The target is endoribonuclease YoeB from the Terrabacteria group.

Target sequence: MPYFWSDSAWGDYQYWLSQDKKTLRRVNALLKEISRVGEKPFGKAEILKGTEGLRSVRIDQKNRLVYKVDGDVVRVVSVRGHYSDK

Starting minibinder sequence: QNYEKEFKRMVKDIVEIADDGDVELLEEILDIFSQSTEMPAKEKQKMVKILVKVIEYLLEEAAKQ

All structures and changes in binding described here are computed predictions, not measurements.

Step 1 changes the binder's glutamate 6 to tryptophan, methionine 10 to leucine and glutamine 35 to serine. Glu6 grazes target Gln14, Met10 lies against target Gln14 and Leu17, and Gln35 pairs backbones with target Tyr3 and hydrogen-bonds to target Ser35. The modelled interface deteriorates sharply, so the starting design remains the template. Trp6 reaches target Trp10 and Gln14, but position 10 loses Gln14 and position 35 loses its bond to the target serine. No single replacement can be blamed.

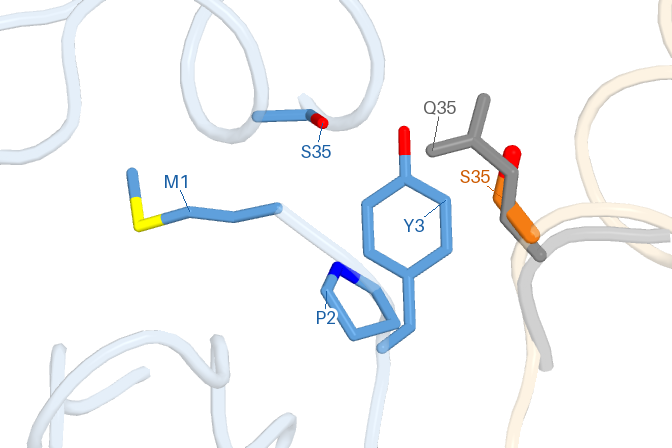
Glutamine 35 to serine beside target Met1, Pro2, Tyr3 and Ser35, with the old side chain gray, the new one orange and target residues blue. Dashes in these pictures mark polar contacts in a single prediction; the text follows the consensus of the predictions, so the two can differ.

Step 2 takes isoleucine 32 to valine, glutamine 35 to lysine and glutamate 38 to tyrosine. On the target, Ile32 touches Tyr3, Trp5, Tyr13 and Leu31, Gln35 meets Tyr3 and Ser35, and Glu38 rests on Phe4. This variant ranks higher and becomes the template. Tyr38, in the loop after helix 2, covers target Trp5 and Trp10 and hydrogen-bonds to Asp7. That aromatic packing may outweigh the losses at Val32, which keeps only the two target tyrosines, and Lys35, which keeps only Tyr3.

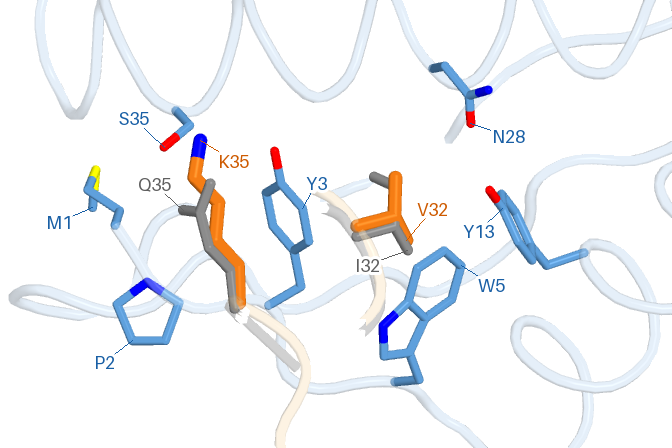
Isoleucine 32 to valine and glutamine 35 to lysine, near target Tyr3, Trp5, Tyr13 and Ser35.

Step 3 makes three replacements in helix 2: leucine 25 to tryptophan, glutamate 28 to histidine and lysine 35 to isoleucine. Leu25 sits against target Lys21, Leu24 and Arg25, Glu28 bonds with target Arg25 and Asn28, and Lys35 pairs with target Tyr3. The design ranks far lower. It cannot be placed reliably on the target, so crowding by tryptophan and loss of the Arg25 salt bridge are only possible causes.

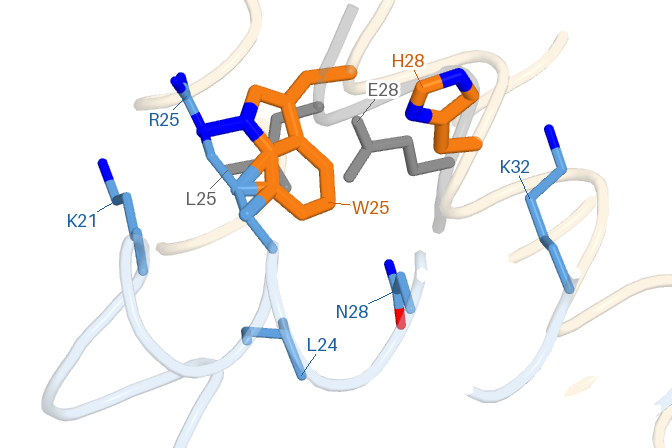
Leucine 25 to tryptophan and glutamate 28 to histidine, near target Lys21, Leu24, Arg25 and Asn28.

Step 4 changes phenylalanine 33 to glycine, where helix 2 meets target Trp10. A large deterioration follows. Gly33 makes no lasting target contact. Removing the side chain probably uncovers part of the tryptophan, and glycine may also loosen the helix.

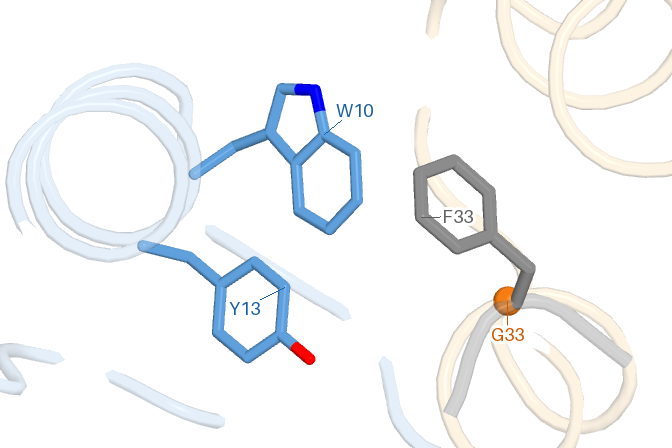
Phenylalanine 33 to glycine, with target Trp10 and Tyr13.

Step 5 takes threonine 37 to valine. This loop residue hydrogen-bonds to the backbone of target Tyr3 through both its own backbone and its hydroxyl. The ranking hardly moves, and the template stays. Val37 keeps the backbone pairing and touches target Phe4, perhaps offsetting the missing hydroxyl.

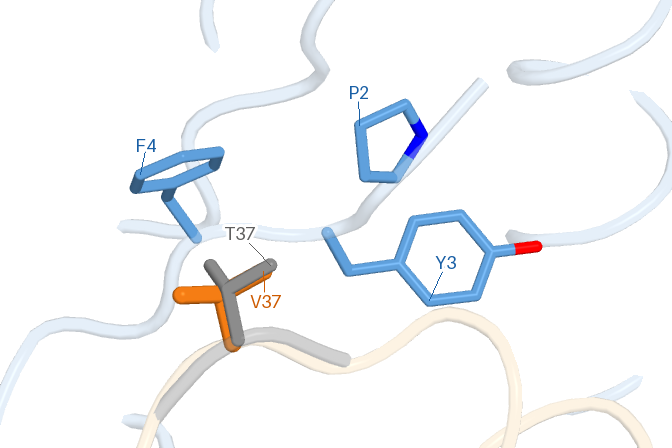
Threonine 37 to valine, with target Pro2, Tyr3 and Phe4.

Step 6 combines methionine 10 to glutamine, leucine 25 to phenylalanine and glutamate 28 to leucine. On the target, Met10 touches Trp10, Gln14 and Leu17, Leu25 meets Lys21, Leu24 and Arg25, and Glu28 bonds with Arg25 and Asn28. The result ranks far below the template. Gln10 hydrogen-bonds to target Gln14 but leaves Trp10, Phe25 keeps the same partners, and Leu28 rests on target Asn28 and Lys32 without polar bonds. Binder Ile29 also loses target Leu24. New salt bridges from binder Glu16 and Glu24 apparently fail to compensate.

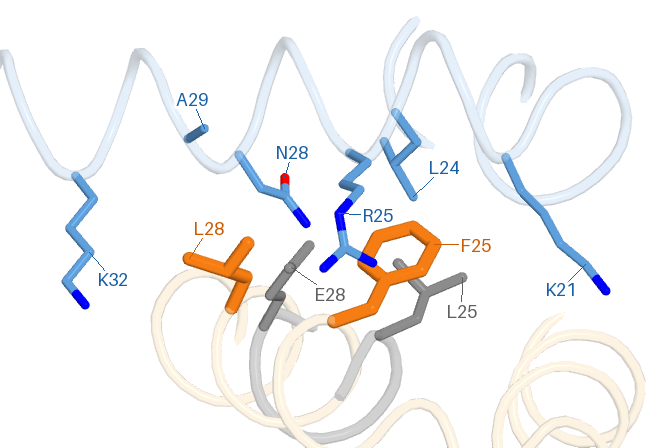
Leucine 25 to phenylalanine and glutamate 28 to leucine, near target Lys21, Leu24, Arg25, Asn28 and Lys32.

Step 7 changes glutamate 28 to glutamine, lysine 35 to methionine and tyrosine 38 to leucine. Their target partners are, respectively, Arg25 and Asn28; Tyr3; and Trp5, Asp7 and Trp10. The modelled interface holds about level, and nothing is carried forward. Gln28 still bonds to Asn28, Met35 adds target Met1 and Pro2, and Leu38 covers both tryptophans. The lost bonds to Arg25 and Asp7 may be dispensable, or balanced by the added packing.

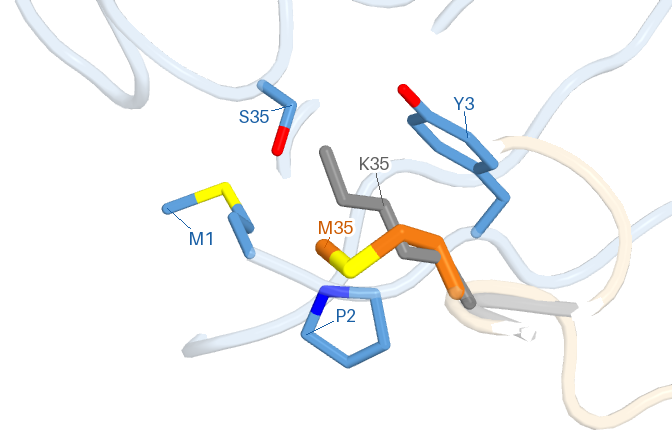
Lysine 35 to methionine, with target Met1, Pro2, Tyr3 and Ser35.

Step 8 takes threonine 37 to aspartate, at the loop position bonded to the backbone of target Tyr3. The modelled interface improves, making this the template. Asp37 retains the backbone pairing and touches target Phe4. Valine does the same without benefit, so these contacts do not explain the gain.

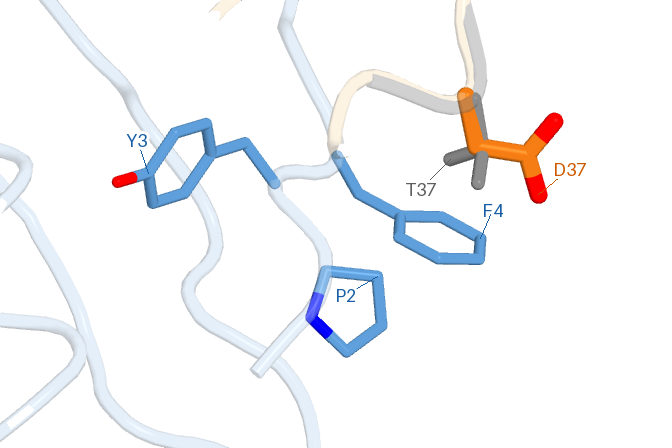
Threonine 37 to aspartate, with target Pro2, Tyr3 and Phe4.

Step 9 changes lysine 53 to alanine, a helix 3 position with no persistent target contact. The rank is essentially unchanged, and the template keeps its lysine. Ala53 also stays clear of the target, which probably accounts for the indifference.

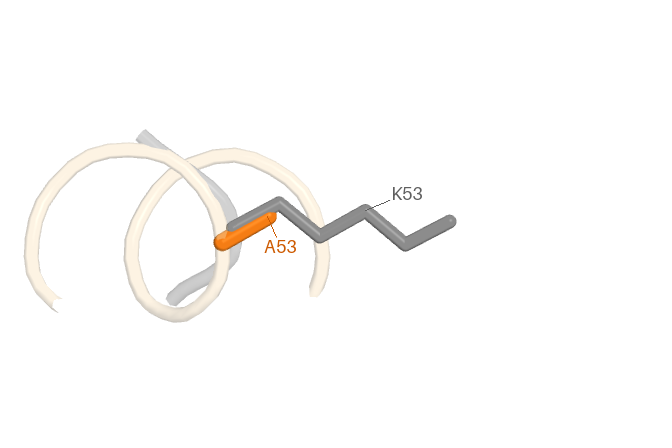
Lysine 53 to alanine, with no target residue near enough to draw.

Step 10 combines aspartate 13 to serine, isoleucine 29 to threonine and lysine 46 to arginine. Asp13 touches target Leu17 and Ser18, Ile29 touches target Leu24, and Lys46 has no regular partner. The variant ranks alongside the template and is set aside. Ser13 keeps only Leu17, Arg46 remains unengaged, and Thr29 takes over the hydrogen bond to target Asn28 from binder Glu28. With Val32 gaining target Asn28 and Leu31, the exchanges seem to cancel.

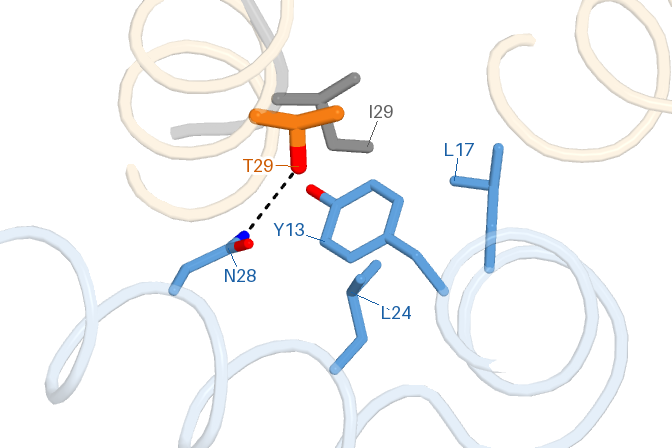
Isoleucine 29 to threonine, with target Tyr13, Leu17, Leu24 and Asn28.

Step 11 changes tyrosine 38 to lysine, where the loop meets target Trp5, Asp7 and Trp10. The ranking falls steeply, and no dependable pose emerges. Since leucine is tolerated here in step 7, the likely trouble is a charged group on a patch that prefers hydrophobic cover.

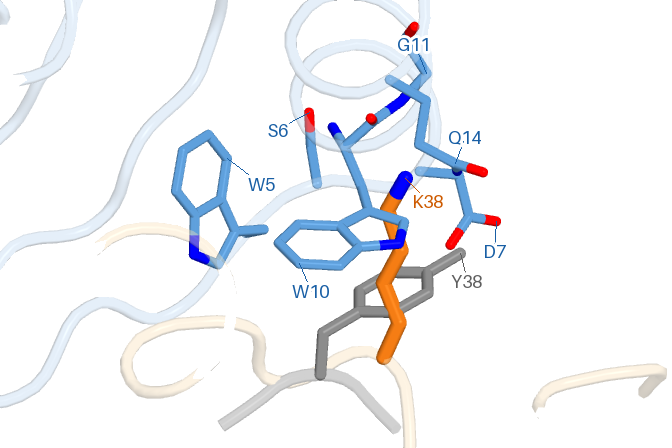
Tyrosine 38 to lysine, laid onto the template's pose near target Trp5, Asp7, Trp10 and Gln14.

Step 12 takes aspartate 22 to alanine, glutamate 28 to valine and serine 36 to lysine. Both acids form salt bridges with target Arg25, Glu28 also bonds to target Asn28, and Ser36 hydrogen-bonds to target Trp5. The modelled interface deteriorates greatly. The binder sits differently, and none of the new residues holds a target contact. Together, the lost polar bonds may have set its orientation.

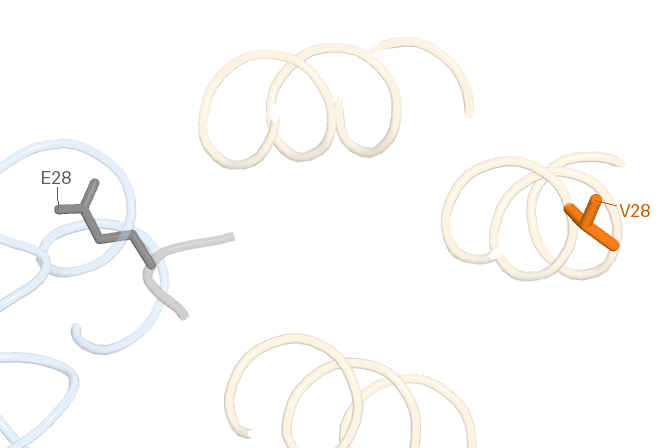
Glutamate 28 to valine, with the old binder laid onto the new pose and no target residue close enough to draw.

Step 13 changes valine 32 to phenylalanine, phenylalanine 33 to valine and tyrosine 38 to phenylalanine. On the target, Val32 touches Tyr13, Phe33 touches Trp10, and Tyr38 meets Trp5, Asp7 and Trp10. This combination ranks much lower. Phe32 adds target Tyr3, Trp5 and Leu31, but Val33 loses Trp10 and Phe38 loses Asp7. The glycine result makes position 33 a plausible cause, though it is not isolated here.

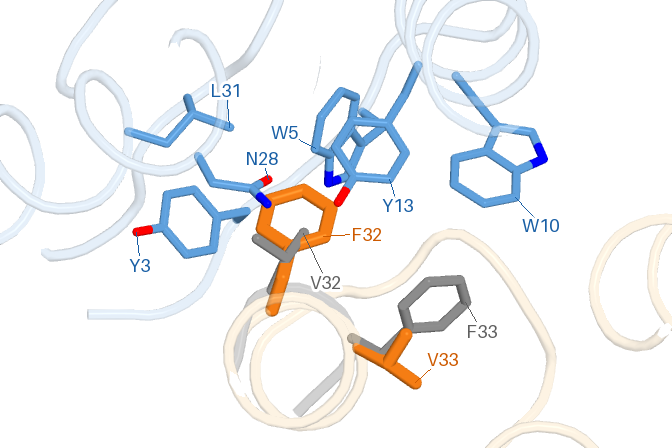
Valine 32 to phenylalanine and phenylalanine 33 to valine, near target Tyr3, Trp5, Trp10, Tyr13 and Leu31.

Step 14 combines glutamate 6 to histidine, isoleucine 29 to arginine and serine 36 to isoleucine. Glu6 brushes target Gln14, Ile29 rests on target Leu24, and Ser36 bonds to target Trp5. The design drops far down the ranking. Its placement is too uncertain to assign contacts, but a bulky charge beside Leu24 or the missing serine hydroxyl could be responsible.

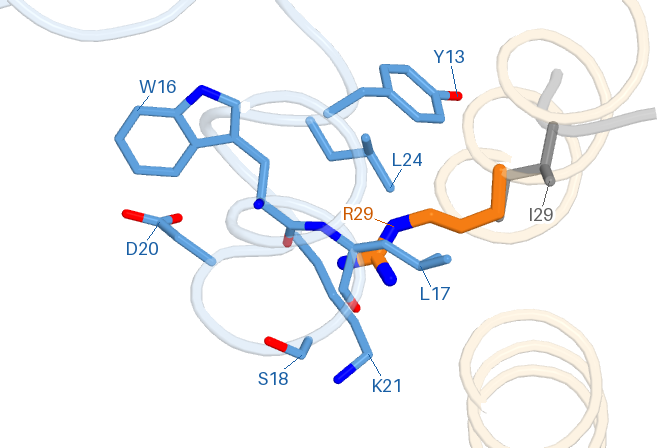
Isoleucine 29 to arginine, laid onto the template's pose near target Tyr13, Leu17, Lys21 and Leu24.

Step 15 makes one replacement, isoleucine 29 to threonine, opposite target Leu24. There is no appreciable change in rank, and the template stands. As in step 10, Thr29 bonds to target Asn28 in place of binder Glu28, and Val32 gains target Asn28 and Leu31. This replacement alone thus produces the rearrangement, apparently an even trade.

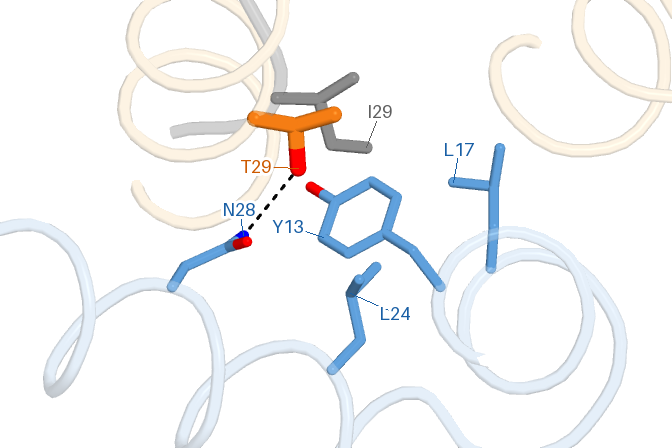
Isoleucine 29 to threonine, beside target Tyr13, Leu17, Leu24 and Asn28.

Step 16 changes glutamate 6 to methionine, phenylalanine 33 to isoleucine and valine 48 to isoleucine. Glu6 skims target Gln14, Phe33 lies on target Trp10, and Val48 in helix 3 has no stable target partner. The modelled interface improves, and all three replacements are kept. Met6 meets target Trp10 and Gln14, Ile33 preserves the Trp10 contact, and Ile48 stays outside the interface. Binder Gln1, Ile29 and Val32 gain target Asp7, Leu17 and Leu31, respectively. Fuller burial of Trp10 is a plausible reason, but the contributions cannot be separated.

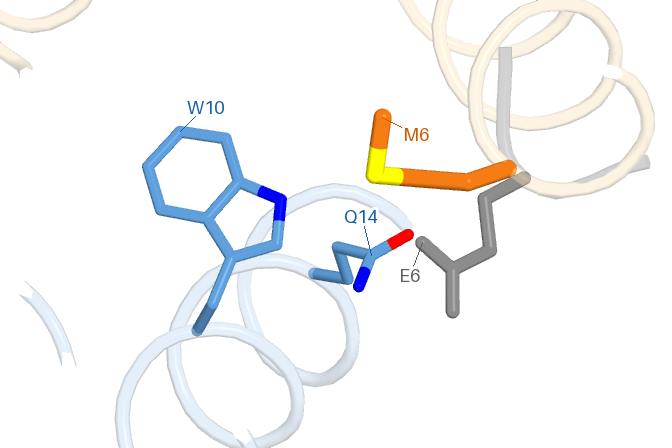
Glutamate 6 to methionine, with target Trp10 and Gln14.

The best design carries the replacements from steps 2, 8 and 16. It ranks far higher than the start, and its interface is predicted with confidence.

Final sequence: QNYEKMFKRMVKDIVEIADDGDVELLEEILDVISKSDYMPAKEKQKMIKILVKVIEYLLEEAAKQ

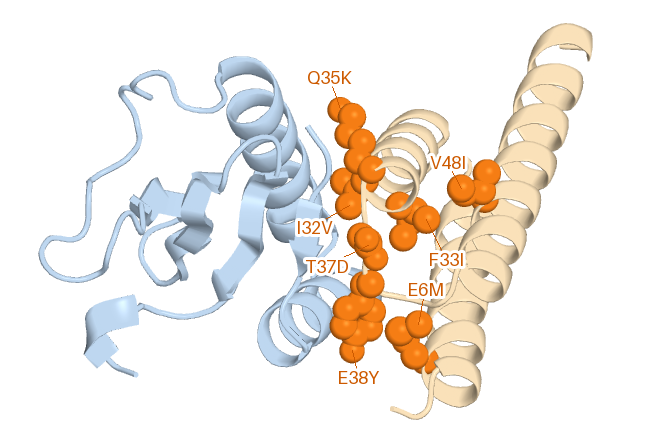
The final complex, with the target pale blue, the binder pale orange and side chains that differ from the start as orange spheres.

The predictions favor hydrophobic cover around target Trp10, supplied by binder Met6, Met10, Ile33, Tyr38 and Met39. Position 33 needs enough reach: phenylalanine and isoleucine make the contact, while glycine and valine do not. Position 38 suits tyrosine, which also meets target Trp5 and Asp7. Leucine is tolerated there in combination, but lysine is best avoided.

Along the target's strand, the favored designs pair the backbones of binder positions 35 and 37 with Tyr3 and keep binder Ser36 bonded to Trp5. Several side chains preserve the pairing, with aspartate preferred at 37. Against the target's helices, they keep moderately sized side chains at binder positions 25, 29 and 32, an acid at 22 facing Arg25, and a hydrogen-bonding partner for Asn28 at 28 or 29. Aromatics at 25 or 32, arginine at 29, aliphatic residues at 28 and loss of Ser36 all appear in much lower-ranked designs, although each is tested only alongside other replacements.